User: The target is a bacterial acylphosphatase: MTRSYHCVVTGKVQGVFFRAWVNDQAVALNLNGWVRNLNDGKIEVLLQGDEAKVAEMRTRLLVGPPLSQVADLKCEWMDYDTEHKGFEIR

The starting nanobody, numbered sequentially along its chain, is: QLQLVESGGGLVQAGGSMRLSCAASGFSNILVMGWHRQAPGKQRELVAKIGNGLTNYDDSVKGRFTISRDNTKNTVYLQMNSLKVEDTAVYYCAAYVPYGSGIASYWGQGTQVTVSS

Folding the sequences together gives this model.
Amino acid sequence: MTRSYHCVVTGKVQGVFFRAWVNDQAVALNLNGWVRNLNDGKIEVLLQGDEAKVAEMRTRLLVGPPLSQVADLKCEWMDYDTEHKGFEIR
Amino acid sequence: QLQLVESGGGLVQAGGSMRLSCAASGFSNILVMGWHRQAPGKQRELVAKIGNGLTNYDDSVKGRFTISRDNTKNTVYLQMNSLKVEDTAVYYCAAYVPYGSGIASYWGQGTQVTVSS
Repeated sequence: MTRSYHCVVTGKVQGVFFRAWVNDQAVALNLNGWVRNLNDGKIEVLLQGDEAKVAEMRTRLLVGPPLSQVADLKCEWMDYDTEHKGFEIR
Repeated sequence: QLQLVESGGGLVQAGGSMRLSCAASGFSNILVMGWHRQAPGKQRELVAKIGNGLTNYDDSVKGRFTISRDNTKNTVYLQMNSLKVEDTAVYYCAAYVPYGSGIASYWGQGTQVTVSS
């Protein structure tokens, strides 16, 4: 069963190269999944991989890229998601 | 007992420097620490964050303020140089920790920084 770590990022997070930055961080940590913008101005991130690397990615998301201001990060584990091969920007 | 205690605030002349400290006690695992500020009549805004070797600064303080952290003491610092009247605010320390599968934030009581011309 594939476990996914699902995060919603709130703040000044769109239009600041956030998705590209998340892709770079996830690839560097050997994590699979995806990142996308939401219609309400938030960002949604799905992470799959080694739990220690997922935890590190969580910390990086709290800091965010230089032009961002992350105000809130809400994450949860999901036990029923599809296995992703690689990381993509959606 | 989880507690964040800020210190180092006060009155300073424009162009001067000041260093804030925040000591965190009772926490077992702090992922990110940071500083926010709130000027009279304004919303609380990010100043700087630090975690896992990464930093993030608000554009208005970049190049003038430096955040640093002593992980062995769970203490975060904010070195503020070239202070401007616009930097006058209450400065709040924040700590972000794991909580269940998610994140919880904790905040200090704040320390006043007043920059006079």

Reply: Every structure and binding outcome here is a prediction, with no experimental measurement behind it.

User: In the first trial, is predicted binding preserved, improved or reduced following the nanobody swap I103V?

Reply: Improved. In CDR3, I103 rests against target R58 and L62. Valine keeps both contacts and adds target L73, so the shorter hydrophobic side chain may settle more neatly into this patch. I103V is carried forward.

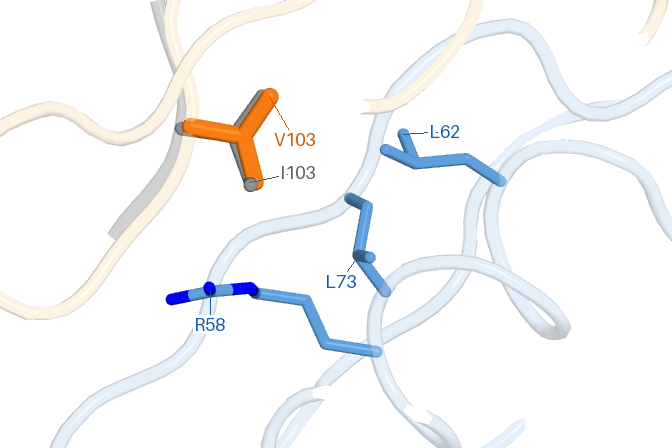
I103V with target R58, L62 and L73, showing the old side chain in gray, the new one in orange and target residues in blue. The close-ups each come from a single predicted structure, whose polar contacts are dashed; the discussion ignores those that don't recur across predictions.

User: Sort L31F into one of three bins against the best design so far: stronger binder, weaker binder or no change.

Reply: A much weaker binder, as predicted. In CDR1, both leucine and phenylalanine lie against target R58 and L62, so the contacts do not explain the drop. A rigid ring may fit here less well than a branched chain.

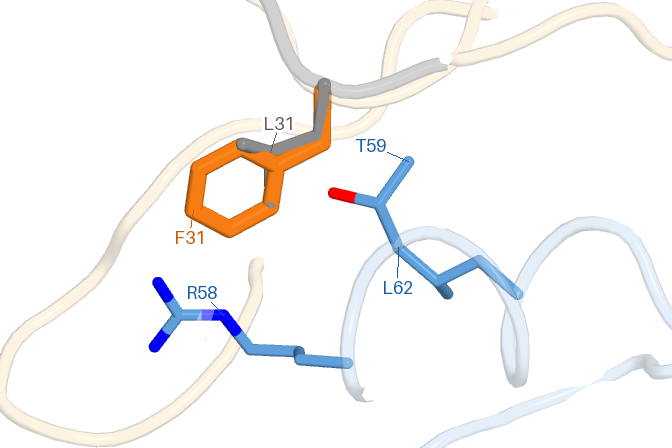
L31F beside target R58, T59 and L62.

User: Predict the consequence of N56V for target engagement.

Reply: Probably far weaker engagement. N56 in CDR2 hydrogen-bonds to the target backbone at V63, P65 and S68 and leans on V63. Valine's side chain cannot make those bonds, and the variant has no reliable placement, suggesting that they matter in this particular design.

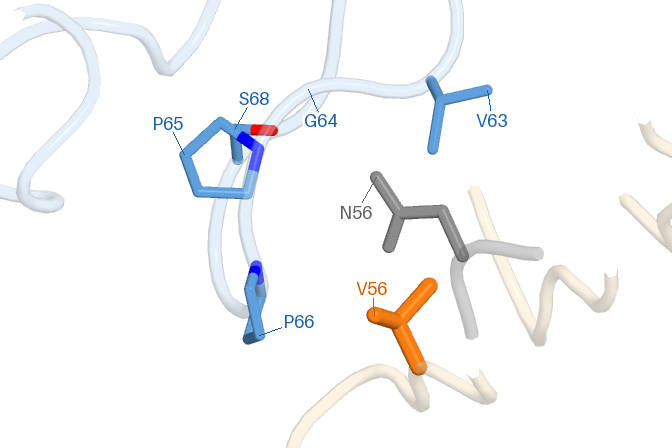
N56V with target V63, G64, P65, P66 and S68.

User: Does L31Y preserve, improve or reduce binding?

Reply: It sharply reduces predicted binding. Tyrosine retains leucine's contacts with target R58 and L62 and even adds a hydrogen bond to R58. As with phenylalanine, the ring may be the difficulty, and the extra bond does not compensate.

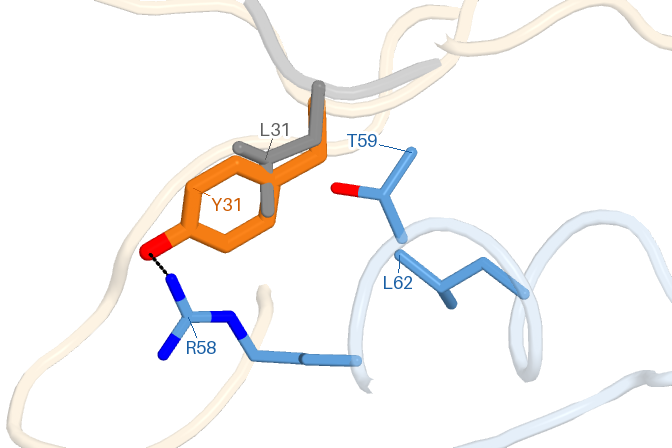
L31Y near target R58, T59 and L62.

User: Which bin fits L31W/I50A/N52H: stronger, weaker or unchanged?

Reply: Much weaker, by prediction. Beforehand, binder L31 touches target R58 and L62. In CDR2, I50 grazes target V63, while N52 hydrogen-bonds to target E56 and contacts T59. The variant cannot be placed with confidence. Another ring at position 31 is a suspect, but the swaps cannot be separated.

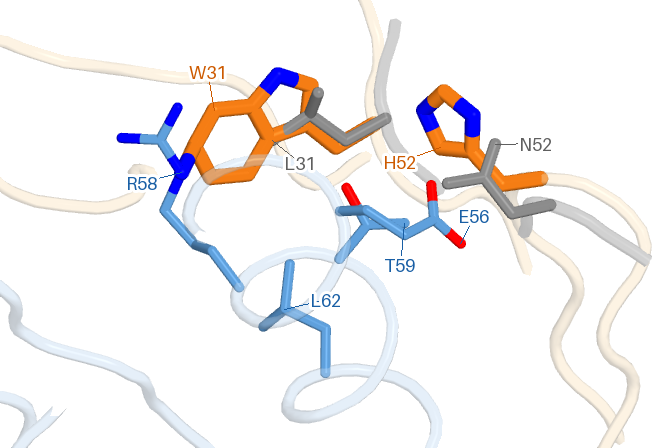
L31W and N52H with target E56, R58, T59 and L62.

User: What should Y96L/P98Q/G102M do to engagement?

Reply: Probably weaken it greatly. In CDR3, Y96 sits against target L62, P98 brushes target R58, and G102 skims target Y5, R58 and C75. No dependable pose remains afterward. Replacing a ring, a rigid proline and a flexible glycine together could reshape the loop, though no single swap can be blamed.

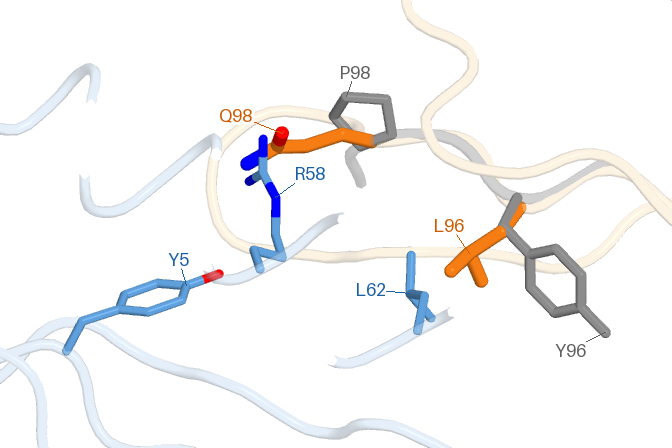
Y96L and P98Q laid onto the earlier design's pose, with target Y5, R58 and L62.

User: Is binding preserved, improved or reduced following L31Y/G51Y/A104P?

Reply: Reduced, in the prediction. Binder position 31 loses target R58 and L62, and position 104 makes no steady contact before or after. In CDR2, G51 only grazes target T59 and V63, whereas Y51 hydrogen-bonds to target E56 and lies against E56, T59 and R60.

The pose also shifts. Binder D59 gains a salt bridge to target K12, binder K62 bonds to the backbone of target P66, and binder Y99 meets target A55. Meanwhile binder L46, N52 and N56 lose their packing against target Q69, T59 and V63, respectively. New contacts need not add up to a better interface.

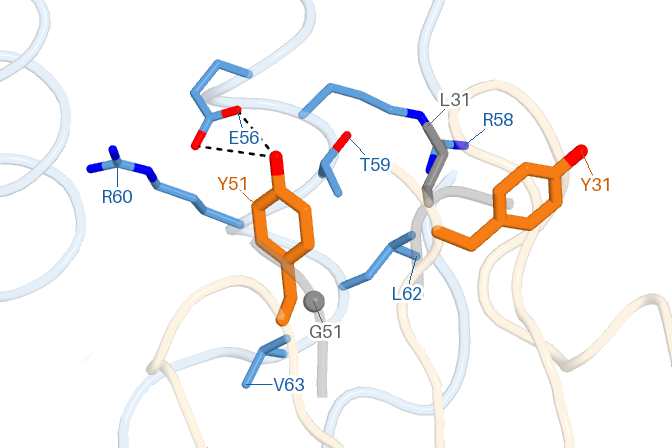
G51Y and L31Y with target E56, R58, T59, R60, L62 and V63.

User: Sort I50T/D58S/P98Y: stronger binder, weaker binder or no change.

Reply: A far weaker predicted binder. Binder I50, D58 and P98 make only glancing contact with target V63, Q69 and R58, respectively, yet the variant has no convincing pose. Such light contacts explain little, and the swaps may instead disturb the nanobody's own shape.

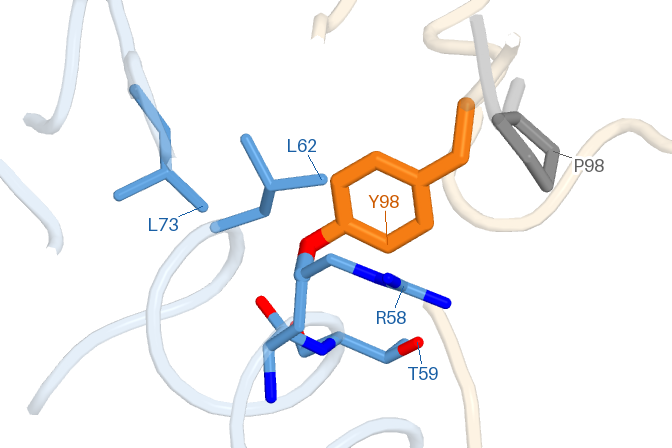
P98Y with target R58, T59, L62 and L73.

User: Predict the consequence of G51Y alone for engagement.

Reply: Probably stronger engagement. Where glycine merely brushes target T59 and V63, tyrosine spreads across E56, T59 and R60 on the target helix and hydrogen-bonds to E56. A broad ring with a polar tip seems to suit this partly charged surface, outweighing the lost contacts of binder L31 with target L62 and binder N52 with target T59.

This suggests that the setback with L31Y/G51Y/A104P comes from one or both companion swaps. The best design so far now carries G51Y/I103V.

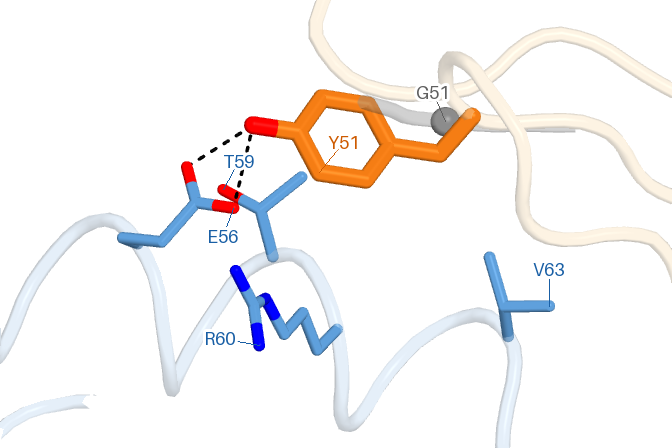
G51Y beside target E56, T59, R60 and V63.

User: Is binding preserved, improved or reduced by V103P?

Reply: Predicted binding is greatly reduced. Binder V103 rests on target L62, while the proline variant finds no trustworthy placement. Unlike isoleucine or valine, proline restricts the backbone and removes its amide hydrogen, which may distort CDR3.

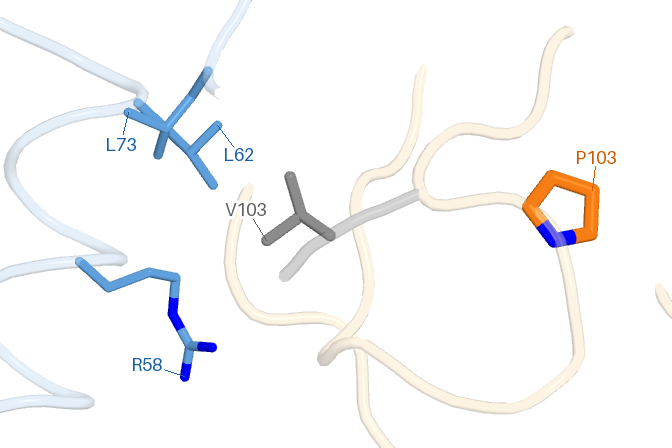
V103P overlaid on the earlier pose, with target R58, L62 and L73.

User: Does V32N belong under stronger, weaker or no change?

Reply: Weaker, by a wide predicted margin. V32 in CDR1 nestles against target L62 and V63, and with asparagine the pose becomes uncertain. A polar amide is probably a poor partner for those hydrophobic side chains.

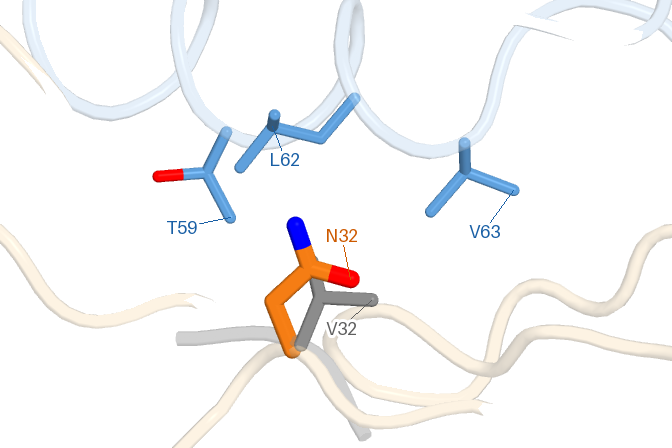
V32N laid onto the earlier pose, with target T59, L62 and V63.

User: What is the expected effect of K49Y on engagement?

Reply: Probably much weaker engagement. K49 in CDR2 hydrogen-bonds to the target backbone at L62 and V70, and no clear binding mode emerges with tyrosine. Lysine's flexible chain and charged tip can reach several carbonyl oxygens, an arrangement a stiff ring is unlikely to reproduce.

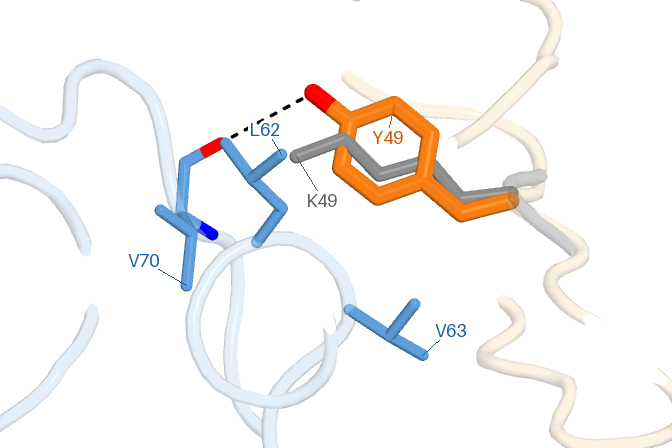
K49Y with target L62, V63 and V70.

User: Does Y51E preserve, improve or reduce binding?

Reply: It reduces modelled binding severely. Binder Y51 bonds to target E56 and covers T59 and R60 as well, whereas the glutamate variant lacks a reliable pose. The ring is gone, and a negative charge near target E56 may add repulsion.

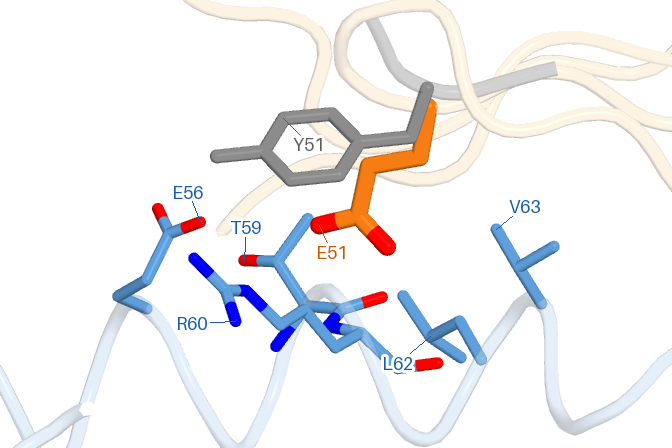
Y51E overlaid on the earlier pose, with target E56, T59, R60, L62 and V63.

User: Which bin takes K49I: stronger, weaker or unchanged?

Reply: Far weaker, as computed. Isoleucine's side chain cannot replace lysine's hydrogen bonds to the backbone of target L62 and V70, and the variant's placement is unresolved. Together with K49Y, this points to a need for lysine's reach and amino group.

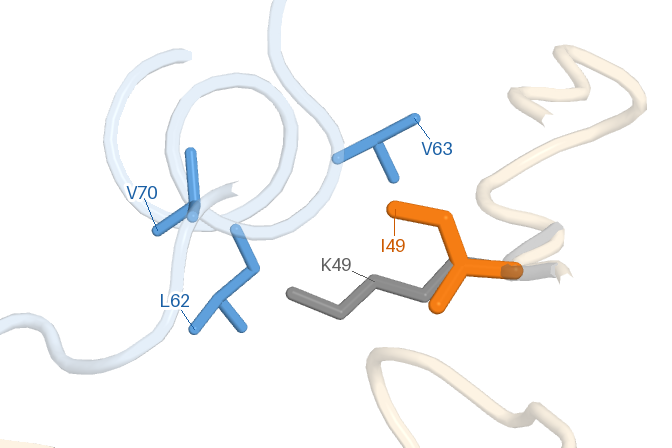
K49I laid onto the earlier pose, with target L62, V63 and V70.

User: Predict how Y51M affects engagement.

Reply: Probably much weaker engagement. Methionine has neither the flat ring that covers target E56, T59 and R60 nor the hydroxyl to bond with E56, and it yields no dependable pose. Since it is uncharged, repulsion cannot be the whole story at binder position 51.

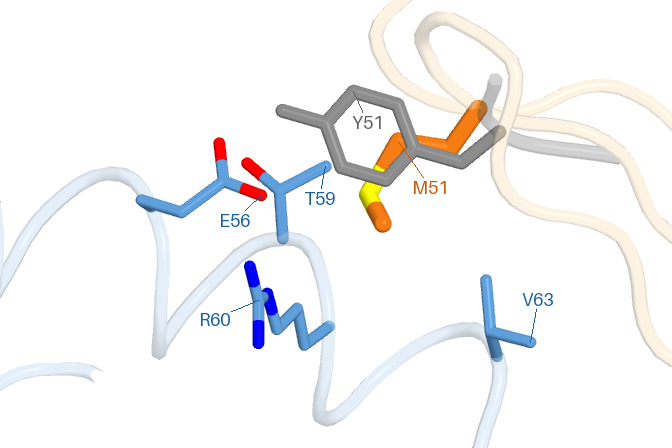
Y51M near target E56, T59, R60 and V63.

User: Is binding preserved, improved or reduced following D58E?

Reply: Roughly preserved, in the prediction. D58 in CDR2 hydrogen-bonds to target Q69, which the longer glutamate only brushes. That bond seems to matter little, at least while the charge is retained. The best design so far keeps D58.

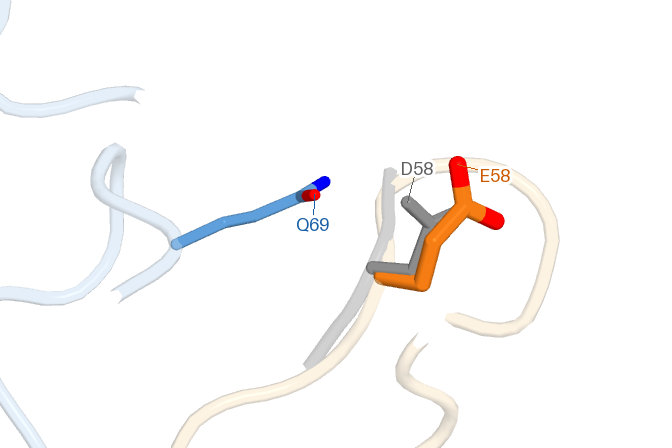
D58E beside target Q69.

User: With Y51 now present, sort L31F as stronger, weaker or unchanged.

Reply: Again a much weaker predicted binder. Binder L31 contacts target R58, but phenylalanine holds no steady contact. Binder S101 also loses its hydrogen bonds to target Y5 and the backbone of C75. Binder N52 and N56 gain bonds to target E56 and S68, respectively, and binder P98 meets target R58, without making up the difference. A ring in CDR1 may unsettle the neighboring CDR3.

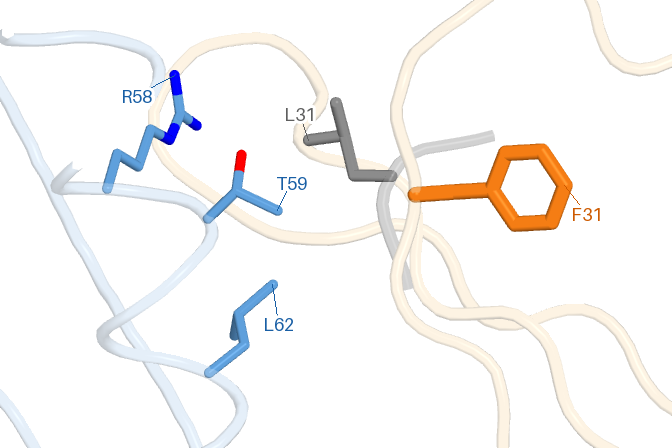
L31F with target R58, T59 and L62.

User: Predict the consequence of N52S/N56V/Y57F for engagement.

Reply: Probably stronger engagement. In CDR2, position 56 trades its hydrogen bonds to the backbone of target V63, P65 and S68 for hydrophobic contact with V63 and P66. Binder position 52 has no steady contact either way, and position 57 gives up a light touch on target P66. Binder L31 also regains target L62.

N56V fares badly in the earlier design, so its effect appears to depend on its surroundings, which now include binder Y51, S52 and F57. No one swap can take the credit, and all three join the best design so far.

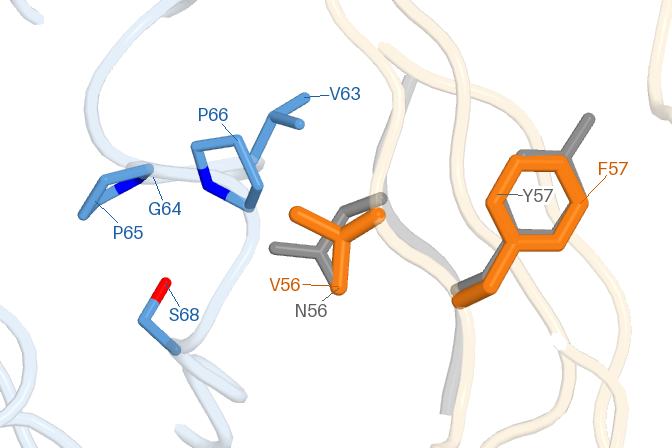
N56V and Y57F with target V63, G64, P65, P66 and S68.

User: Does Y51A preserve, improve or reduce binding?

Reply: It greatly reduces predicted binding. Alanine is too short to replace tyrosine's bond to target E56 or its coverage of E56, T59 and R60, and no convincing pose results. Lost contacts are only a partial explanation, since earlier designs hold a pose with glycine here, perhaps through its backbone freedom. Y51 stays.

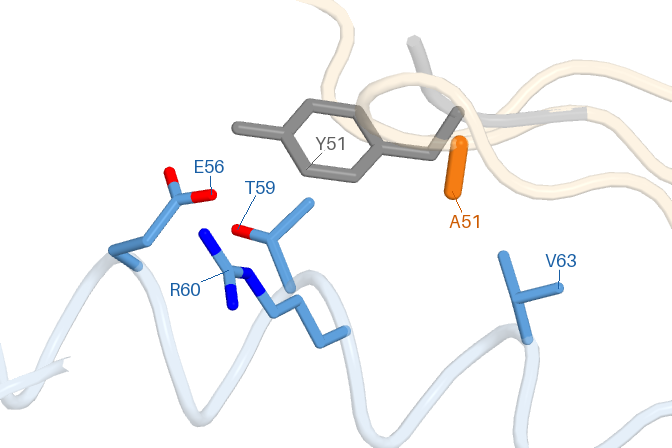
Y51A overlaid on the earlier pose, with target E56, T59, R60 and V63.

User: Which design is best overall, and what does this target want from a binder?

Reply: The best carries G51Y/N52S/N56V/Y57F/I103V and is predicted to bind far better than the start, with a confidently modelled interface. Its sequence is: QLQLVESGGGLVQAGGSMRLSCAASGFSNILVMGWHRQAPGKQRELVAKIYSGLTVFDDSVKGRFTISRDNTKNTVYLQMNSLKVEDTAVYYCAAYVPYGSGVASYWGQGTQVTVSS

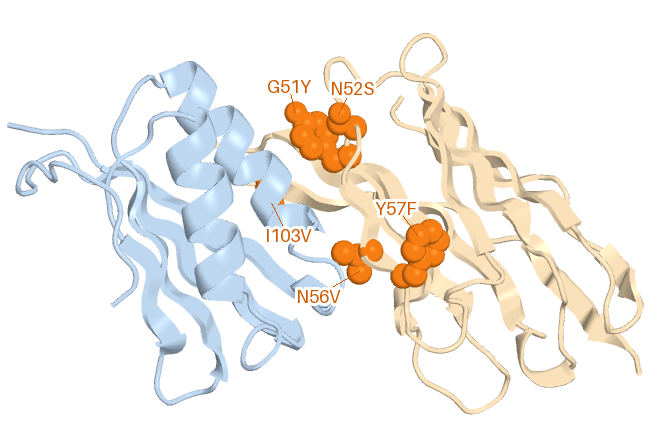
The whole final complex, with the target in pale blue, the binder in pale orange and side chains that differ from the start as orange spheres.

The predictions favor modest aliphatic side chains around target L62 and V63. Binder L31, V32 and V103 gather at L62, while binder V32, L54 and V56 cover V63. Valine at 56 is favored only alongside the other CDR2 swaps. Beside this patch, tyrosine is the best residue tried at binder position 51, lying across target E56, T59 and R60 and bonding to E56.

They also favor keeping binder K49 for its bonds to the backbone of target L62 and V70. Binder S101 bonds to target Y5 and the C75 backbone, and binder L46 and D58 meet target Q69, with glutamate about as good at 58.

They disfavor aromatic rings at binder position 31, asparagine at 32, tyrosine or isoleucine at 49, glutamate, methionine or alanine at 51, and proline at 103. Combinations altering binder I50 or P98 also fare poorly, so a residue with little target contact should not be assumed free to change.